Reshaping a minibinder against PxpB

A phenylalanine projects from a loop of 5-oxoprolinase subunit PxpB from Acidobacteriota, and two helices of an 80-residue minibinder close around it.

The target, possibly a single domain of the protein: MKRGAAKIYSLGENALTVSFGDEISLATNERVLNLASRFERENHFKGFVEIVPTYTSLTIFYDVPTVRKNFPEFATAFDAVKNFAETALRQTVETVENKQRRLIEISVDFSSEFAPDLEFIATEKNLSAEVVIEIFTARTYRVFMLGFLPGFAYMGEVDERISVPRKQNPRELVPQGSVGIAGRQTGIYSLASPGGWQIIGRTDARLFTPELDVPTFLQAGDEVKFSRATKFRRM

The starting binder: MRRRERRFLYRFFRRALAFVAFMEIRGDEQAEELEEAVRAFEEYLDAGPDSDSADLFEAAEYLDDFLERNIFPIIRRRRR

Predicted starting complex, target first:
């Protein structure tokens, strides 16, 4: 099967985005993650700032003065970084990697106390709550990207049999650790916040610890498997 | 405002911009509104050293609430 060509777009003056298309899929996301791996610490060009993977794209942020100083053979900083991105793209094609992703198990309490929307999903999908949990936990989920709420990870894809839209009226407060479904996506609220995802359980996993060198527990490319908690939660 | 807090907010801002780019490439109708909100937040961050850290965290919460109310449903719809 022939891969679609990647496209490179400017983003403001100090970033560019490499897009692999508009279809969210594991195959497209693998291309994002493989490109991202070419910008790990030892491969940073001078002026590199950060990469941000999304579902289908990788954005590269850079410091314009530093890039211009170190790569004067290019007309603009954008042209220099575009060249680095194109070189990295050729490298991923040449290797054709299928890297093993980190597998993380997260224990979830699906009891009614922590699962205010579980019965809604069961009713909407003409399933029992137990079957909803079985379908949800039977699948491994890819972390496609980190969200704006620190440590929140967008994961997918949720089985269509249990897929429901977000709530029309978001809750004013979703407790930290709440596990939710919104369409084909699942995620865990890393902090207590307002939110409209359908909440099916809660975990004690700590997704954001700002004191750590790597403060987010989950990273783009992780594979997550949820399991049913069999122990008392904190108390 | 503490140096660590400001650095954290800049990383948050970059994630928001990358998400705008993702939405624009997909043709999502709300990409322009999100970009305007993110750029307004950037201007607030760049208002200089007199910016109160509480004000910056409030602005980040506002942006996050805006995204929750207006953008996440669009992502769901693209997959149906």
């Amino acid at each position: 099967m022939k891969r679609g060509a990647a496209k490179i777009y400017s983003l403001g003056e100090n970033a560019l985005t490499v897009s692999f298309g508009d279809e969210i899929s594991l195959a497209t996301n693998e291309r994002v993650l493989n490109l991202a791996s070419r910008f790990e610490r030892e491969n940073h060009f001078k002026g590199f700032v950060e990469i941000v993977p999304t579902y289908t794209s990788l954005t590269i942020f850079y410091d314009v003065p530093t890039v211009r100083k170190n790569f004067p053979e290019f007309a603009t900083a954008f042209d220099a970084v575009k060249n680095f991105a194109e070189t990295a793209l050729r490298q991923t094609v040449e290797t054709v990697e299928n890297k093993q992703r980190r597998l993380i198990e997260i224990s979830v309490d699906f009891s009614s106390e922590f699962a205010p929307d579980l019965e809604f999903i069961a009713t909407e999908k003409n399933l029992s709550a137990e079957v909803v949990i079985e379908i949800f936990t039977a699948r491994t989920y890819r972390v496609f990207m980190l969200g704006f709420l620190p440590g929140f990870a967008y994961m997918g894809e949720v089985d269509e049999r249990i897929s429901v839209p977000r709530k029309q009226n978001p809750r004013e407060l979703v407790p930290q650790g709440s596990v939710g479904i919104a369409g084909r996506q699942t995620g865990i609220y890393s902090l207590a916040s307002p939110g409209g995802w359908q909440i099916i359980g809660r975990t004690d996993a700590r997704l954001f610890t700002p004191e750590l060198d790597v403060p987010t527990f989950l990273q783009a490319g992780d594979e997550v498997k949820f399991s049913r908690a069999t122990k008392f939660r904190r108390m | 405002m503490r140096r660590r807090e400001r650095r954290f907010l800049y990383r948050f801002f970059r994630r928001a911009l990358a998400f705008v780019a993702f939405m624009e490439i997909r043709g999502d109708e709300q990409a322009e509104e999100l970009e305007e909100a993110v750029r307004a937040f950037e201007e607030y961050l760049d208002a200089g050293p007199d910016s109160d850290s509480a004000d910056l965290f409030e602005a980040a919460e506002y942006l996050d609430d805006f995204l929750e109310r207006n953008i996440f449903p669009i992502i769901r719809r693209r997959r149906r």

That phenylalanine is target F148. The binder's first helix runs past it and across the target's strands, while its third helix reaches target Y154 and R166. All structures and binding outcomes here come from computation, and none is an experimental measurement. Each round makes substitutions in the baseline, the best binder so far, and is judged against it.

Round 1. With R79->Q in place, predicted binding stays about level. In the binder's tail, R79 has no lasting contact, and glutamine only grazes target R184, so little seems to be at stake. The starting design remains the baseline.

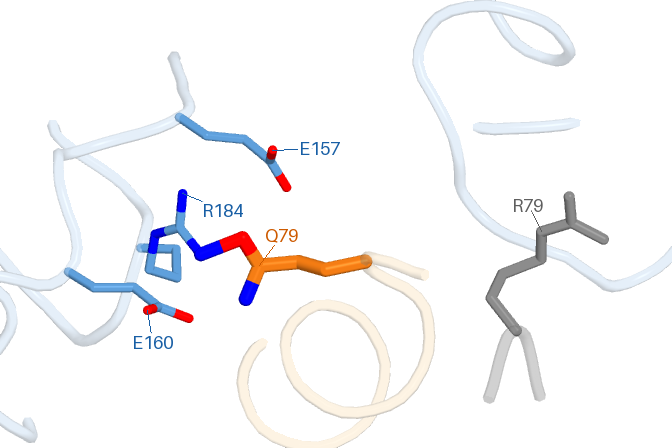
R79->Q near target E157, E160 and R184, with the old binder overlaid on the new pose; in the close-ups the old side chain is gray, the new one orange and target residues blue. In every panel, a dashed line is a polar contact in that particular model; only those that persist from model to model count as bonds in the text.

Round 2. Next comes R26->L, which is predicted to reduce binding. On the first helix, R26 rests against target D22 and hydrogen-bonds to its backbone. The variant has no reliable docked position, perhaps because leucine's side chain cannot donate that bond. It is dropped.

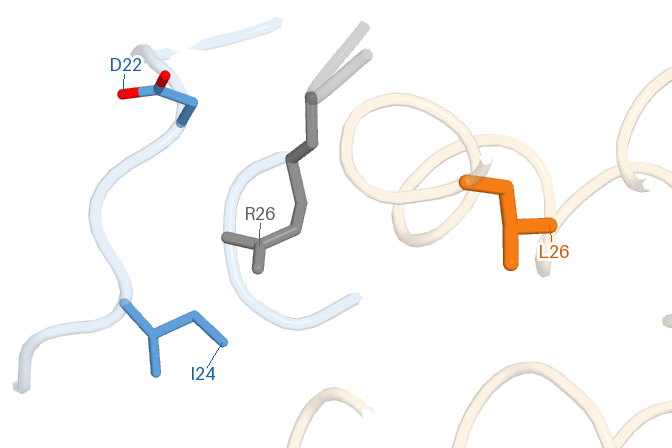
R26->L beside target D22 and I24, with the variant overlaid on the earlier pose.

Round 3. Should A18->G be made, recognition of the target is expected to deteriorate. The methyl group of A18, midway along the first helix, fits against target V52 and T59. With glycine, the placement of the binder becomes uncertain. Losing the methyl probably leaves a gap and loosens the helix, so alanine stays.

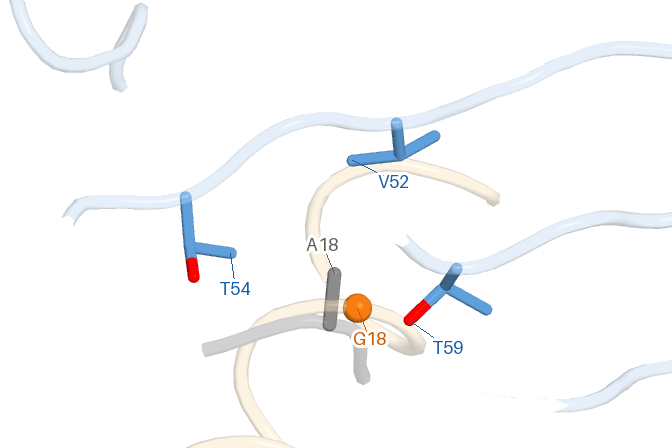
A18->G with target V52, T54 and T59.

Round 4. For predicted binding, F13->V is beneficial. Neither side chain at this first-helix position keeps contact with the target. The binder shifts, however: its R14 gains packing on target V49, while its R26 stops packing on target D22. The benefit is presumably indirect, and the contacts do not establish its cause. This variant becomes the baseline.

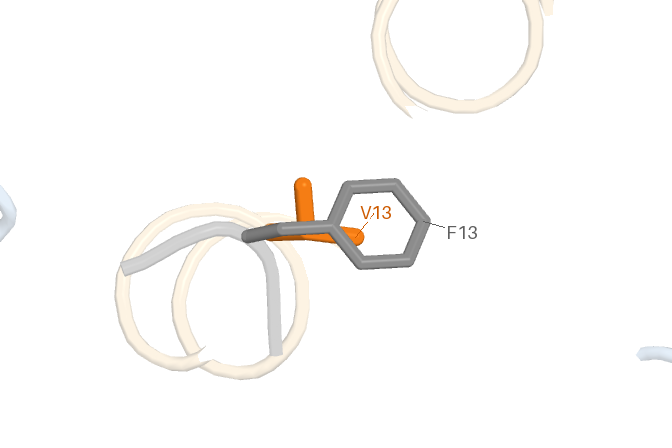
F13->V, with no target residue near enough to draw.

Round 5. Owing to F8->L and F72->V together, the modelled complex strengthens. On the first helix, F8 lies against target P150, whereas leucine just brushes target F208, P210 and P215. On the third, position 72 moves from target F148 to A182. As the binder resettles, its D64 hydrogen-bonds to the backbone of target F148, and its E68 hydrogen-bonds to target Y189 and packs on W197. Smaller side chains may let the third helix seat better, but neither substitution can be credited alone. Both carry forward.

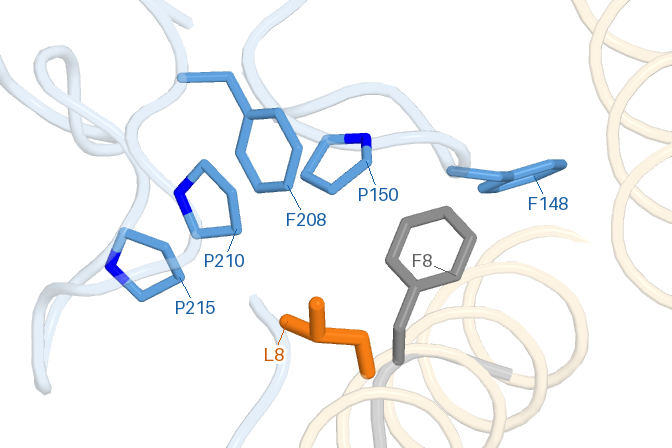
F8->L among target F148, P150, F208, P210 and P215.

Round 6. Incorporating R69->E is predicted to boost affinity. On the third helix, R69 presses against target R166, putting like charges together. Glutamate hardly touches that arginine, so the gain likely reflects relief of repulsion and a more favorable local charge. E69 joins the baseline.

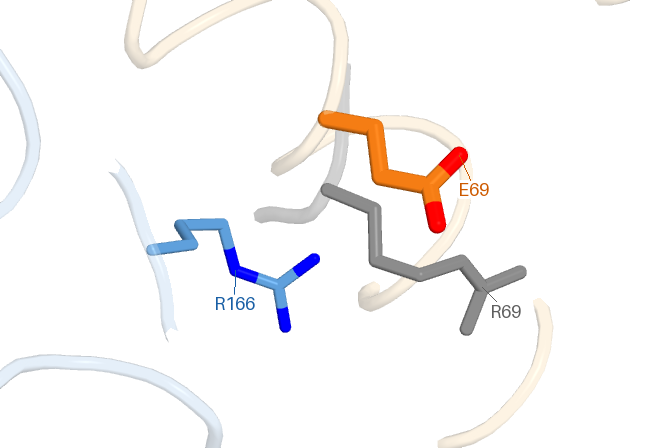
R69->E beside target R166.

Round 7. With F57->Y in place, predicted binding falls. Neither ring at this third-helix position holds a contact with the target. Far away, binder I25 loses its packing on target T17, but the contacts do not explain how an added hydroxyl would cause this. F57 is retained.

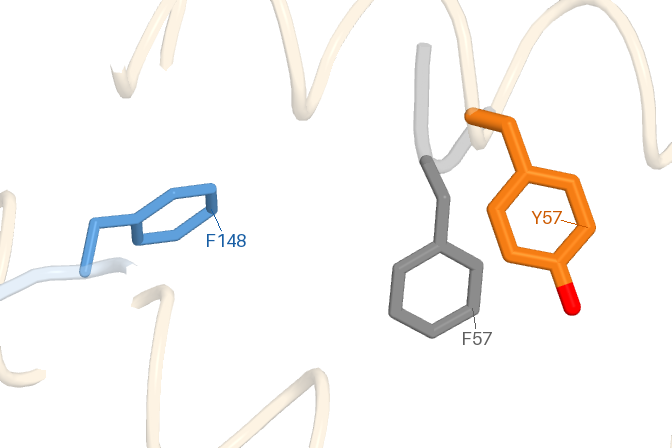
F57->Y with target F148.

Round 8. Pairing A60->N with R79->Q is predicted to reduce binding sharply. Neither position, in the third helix or the tail, has a stable contact before or after. Yet the pose moves, separating binder I25 from target T17 and binder E68 from target W197. Asparagine suits helices less well than alanine and is a plausible suspect, although R79->Q was neutral only in an earlier background. Neither is kept.

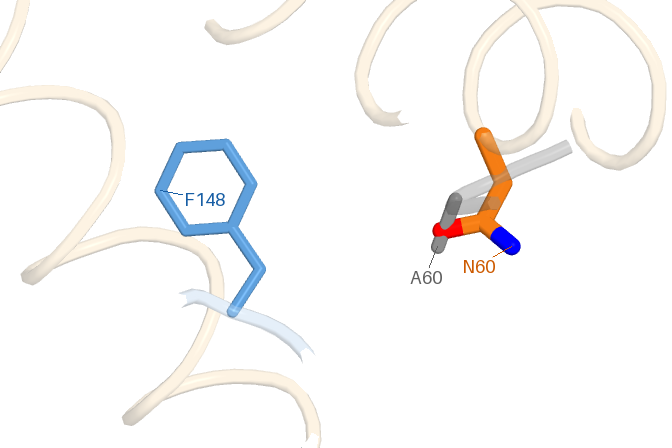
A60->N with target F148.

Round 9. Should F19->N and R26->L both be made, recognition is expected to deteriorate severely. In the first helix, F19 packs on target M145 and R26 hydrogen-bonds to the backbone of target D22. With a hydrophobic ring and a hydrogen-bond donor both gone, no dependable pose emerges. R26->L was already unfavorable alone, but this pair cannot show how the loss divides. The baseline stands.

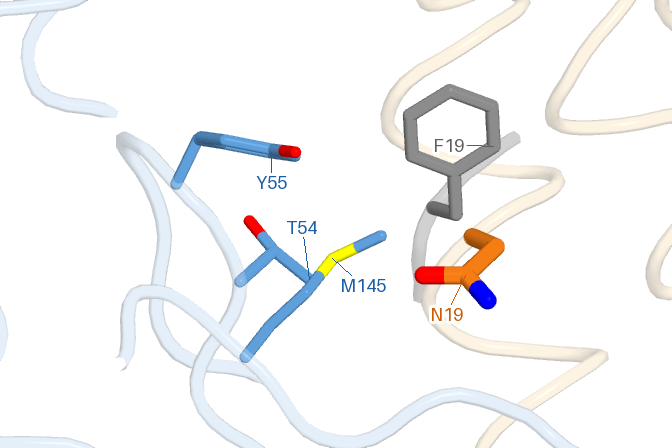
F19->N with target T54, Y55 and M145.

Round 10. For predicted binding, V72->P is highly detrimental. V72 nestles among target R166, A182 and W197, while proline keeps none of these contacts, and binder I25 also leaves target T17. Proline lacks a backbone amide hydrogen and probably distorts this end of the third helix. Valine stays.

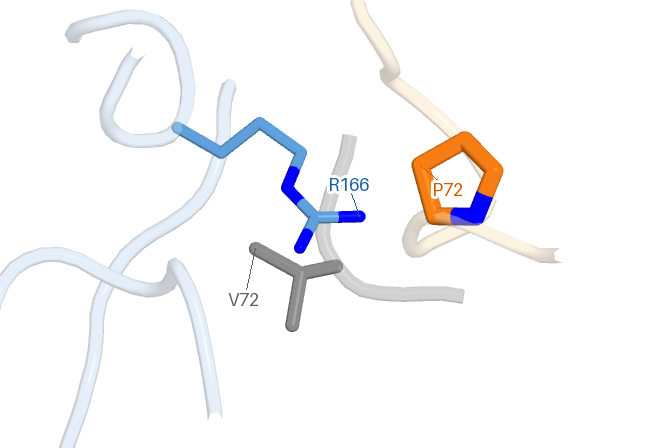
V72->P near target R166, with the old binder overlaid on the new pose.

Round 11. Owing to I71->F, the modelled complex weakens greatly. On the third helix, I71 packs against target Y55 and Y154, and its backbone hydrogen-bonds to target Q185. Phenylalanine retains only Y154. The pose shifts, costing binder E68 its salt bridge to target R166, V72 its contact with target A182, and I25 its contact with target T17. The ring seems to be the wrong shape for this space and is discarded.

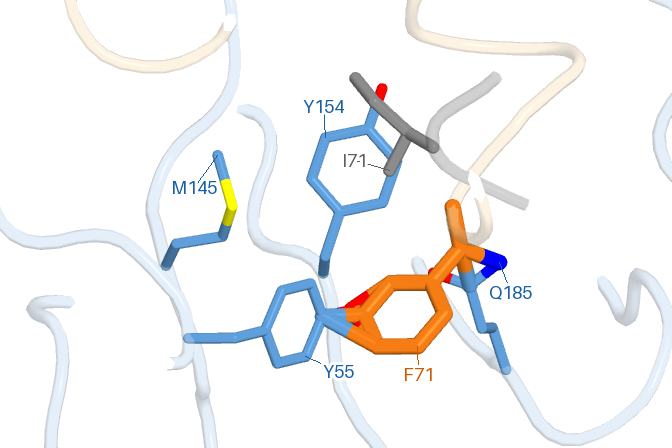
I71->F among target Y55, M145, Y154 and Q185.

Round 12. Incorporating F19->N alone is predicted to reduce affinity steeply. Where phenylalanine packs on target M145, asparagine merely skims T54 and the stretch from M145 to F148. New contacts appear, including a hydrogen bond from binder R4 to the backbone of target P210, but binder I25 loses target Y9 and T17, and binder I71 loses target Y154. A small polar amide is probably a poor filler for this largely hydrophobic patch. F19 remains.

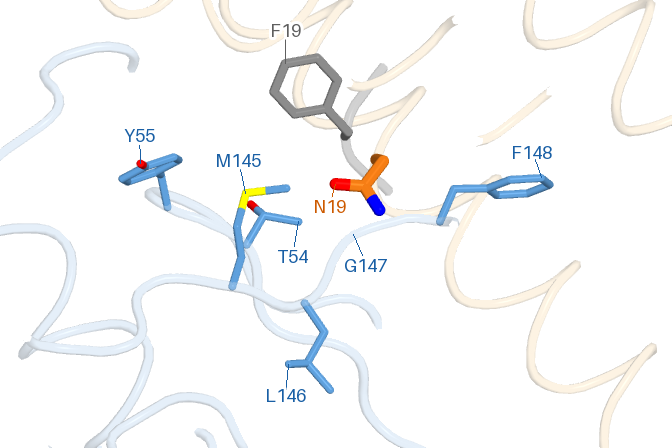
F19->N with target T54, Y55, M145, L146, G147 and F148.

Round 13. With F12->L in place, predicted binding falls. Both side chains pack on target F148 from the first helix, so the contact partner alone does not account for the loss. An aromatic ring may meet F148 more fully than leucine can. The baseline keeps F12.

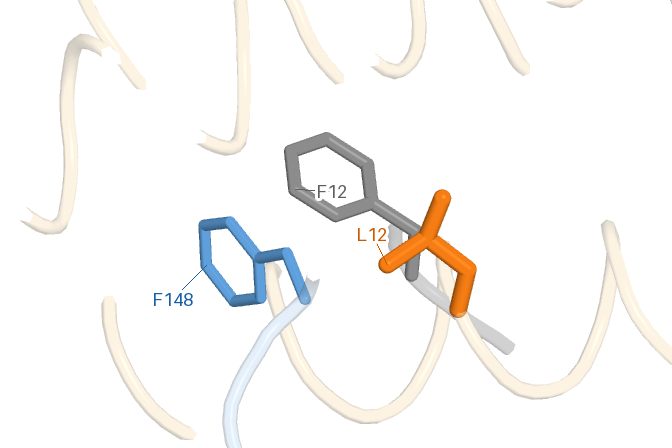
F12->L against target F148.

Round 14. The combination of R4->K and I71->L is predicted to reduce binding. Near the start of the first helix, a glancing contact with target F208 and P210 becomes one with P210 and E211. L71 still packs on target Y55 and Y154, but the backbone hydrogen bond to target Q185 disappears. Altered branching at 71 may be responsible, though the substitutions are not separated. Both are set aside.

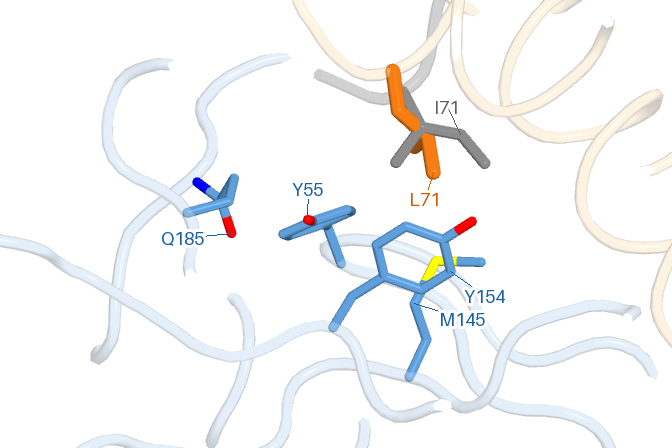
I71->L among target Y55, M145, Y154 and Q185.

Round 15. Should A60->N and E68->R be made together, recognition is expected to deteriorate. On the third helix, N60 lightly touches target F148 and L149, where alanine has no firm contact. E68 forms a salt bridge with target R166 and both packs on and hydrogen-bonds to W197. Arginine instead lies against target F152 and Y189 and hydrogen-bonds to S193. Charge reversal near R166 is a plausible cost, but A60->N also appears in the unfavorable pair of round 8. Neither carries forward.

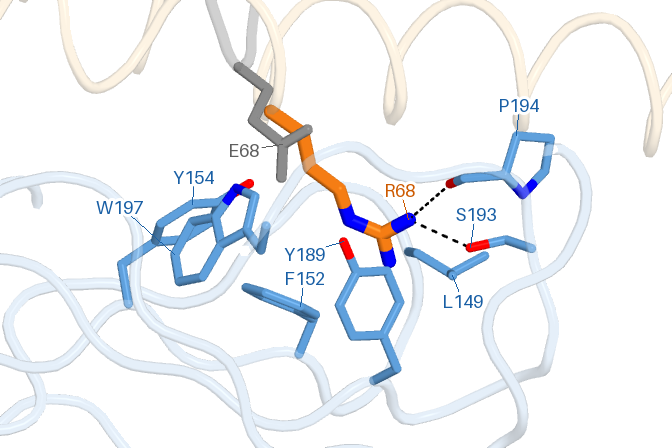
E68->R with target L149, F152, Y154, Y189, S193, P194 and W197.

Round 16. For predicted binding, R15->T with I71->V is highly detrimental. On the first helix, R15 forms a salt bridge with target E50 and packs on V52 and L146; threonine keeps only L146. V71 trades target Y55, Y154 and Q185 for F148. The binder shifts, and its F12 leaves target F148 for P150 and F208. Either shortened side chain could drive the loss, and the baseline is unchanged.

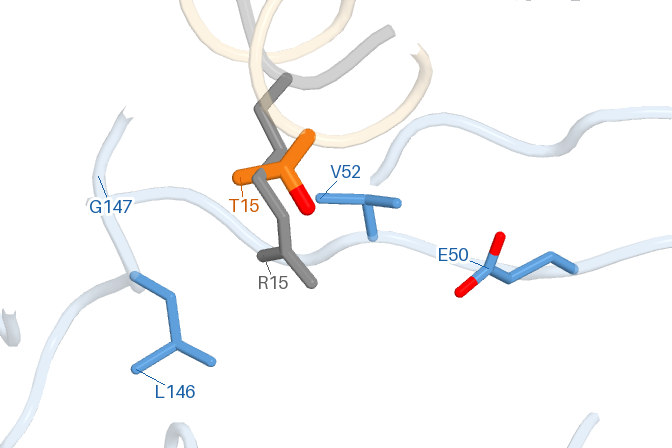
R15->T with target E50, V52, L146 and G147.

The best design is the baseline from round 6, carrying F8->L, F13->V, R69->E and F72->V. It is predicted to bind far better than the starting design, with a confidently modelled interface.

Its sequence: MRRRERRLLYRFVRRALAFVAFMEIRGDEQAEELEEAVRAFEEYLDAGPDSDSADLFEAAEYLDDFLEENIVPIIRRRRR

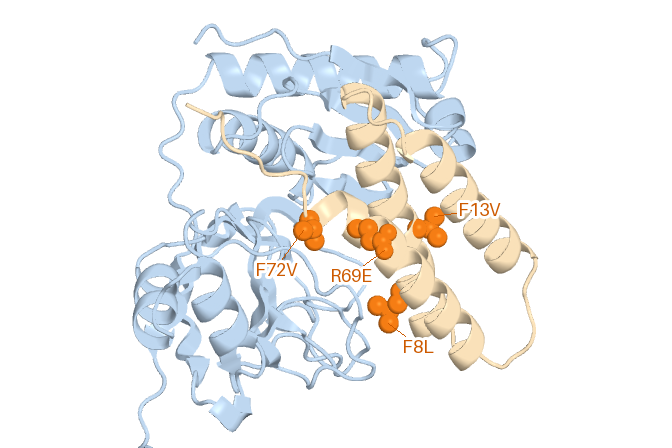
The final complex, with the target pale blue, the binder pale orange and side chains that differ from the start as orange spheres.

On the binder's first helix, the predictions favor aromatic F12 against target F148, hydrophobic F19 against target M145, and compact A18 over target V52 and T59. Binder R14 and R15 pair with target E50, and R26 donates a hydrogen bond at target D22. Binder F22 covers target T54 to T56, and I25 lies on target Y9, T17 and S19. R14, F22 and I25 are never substituted, so their roles rest on contacts alone.

On the third helix, the predictions favor acidic residues around target R166: D65 and E68 form salt bridges, and E69 replaces a positive charge. Isoleucine at 71 fits against target Y55 and Y154, valine at 72 sits by target A182 and W197, and binder I74 and I75 extend the packing around target Y55. The models argue against arginine facing target R166, glycine at 18, asparagine at 19, leucine at 12 or 26, phenylalanine at 71 and proline at 72. Positions 13 and 57 show that residues without a steady target contact can also change predicted binding, in either direction.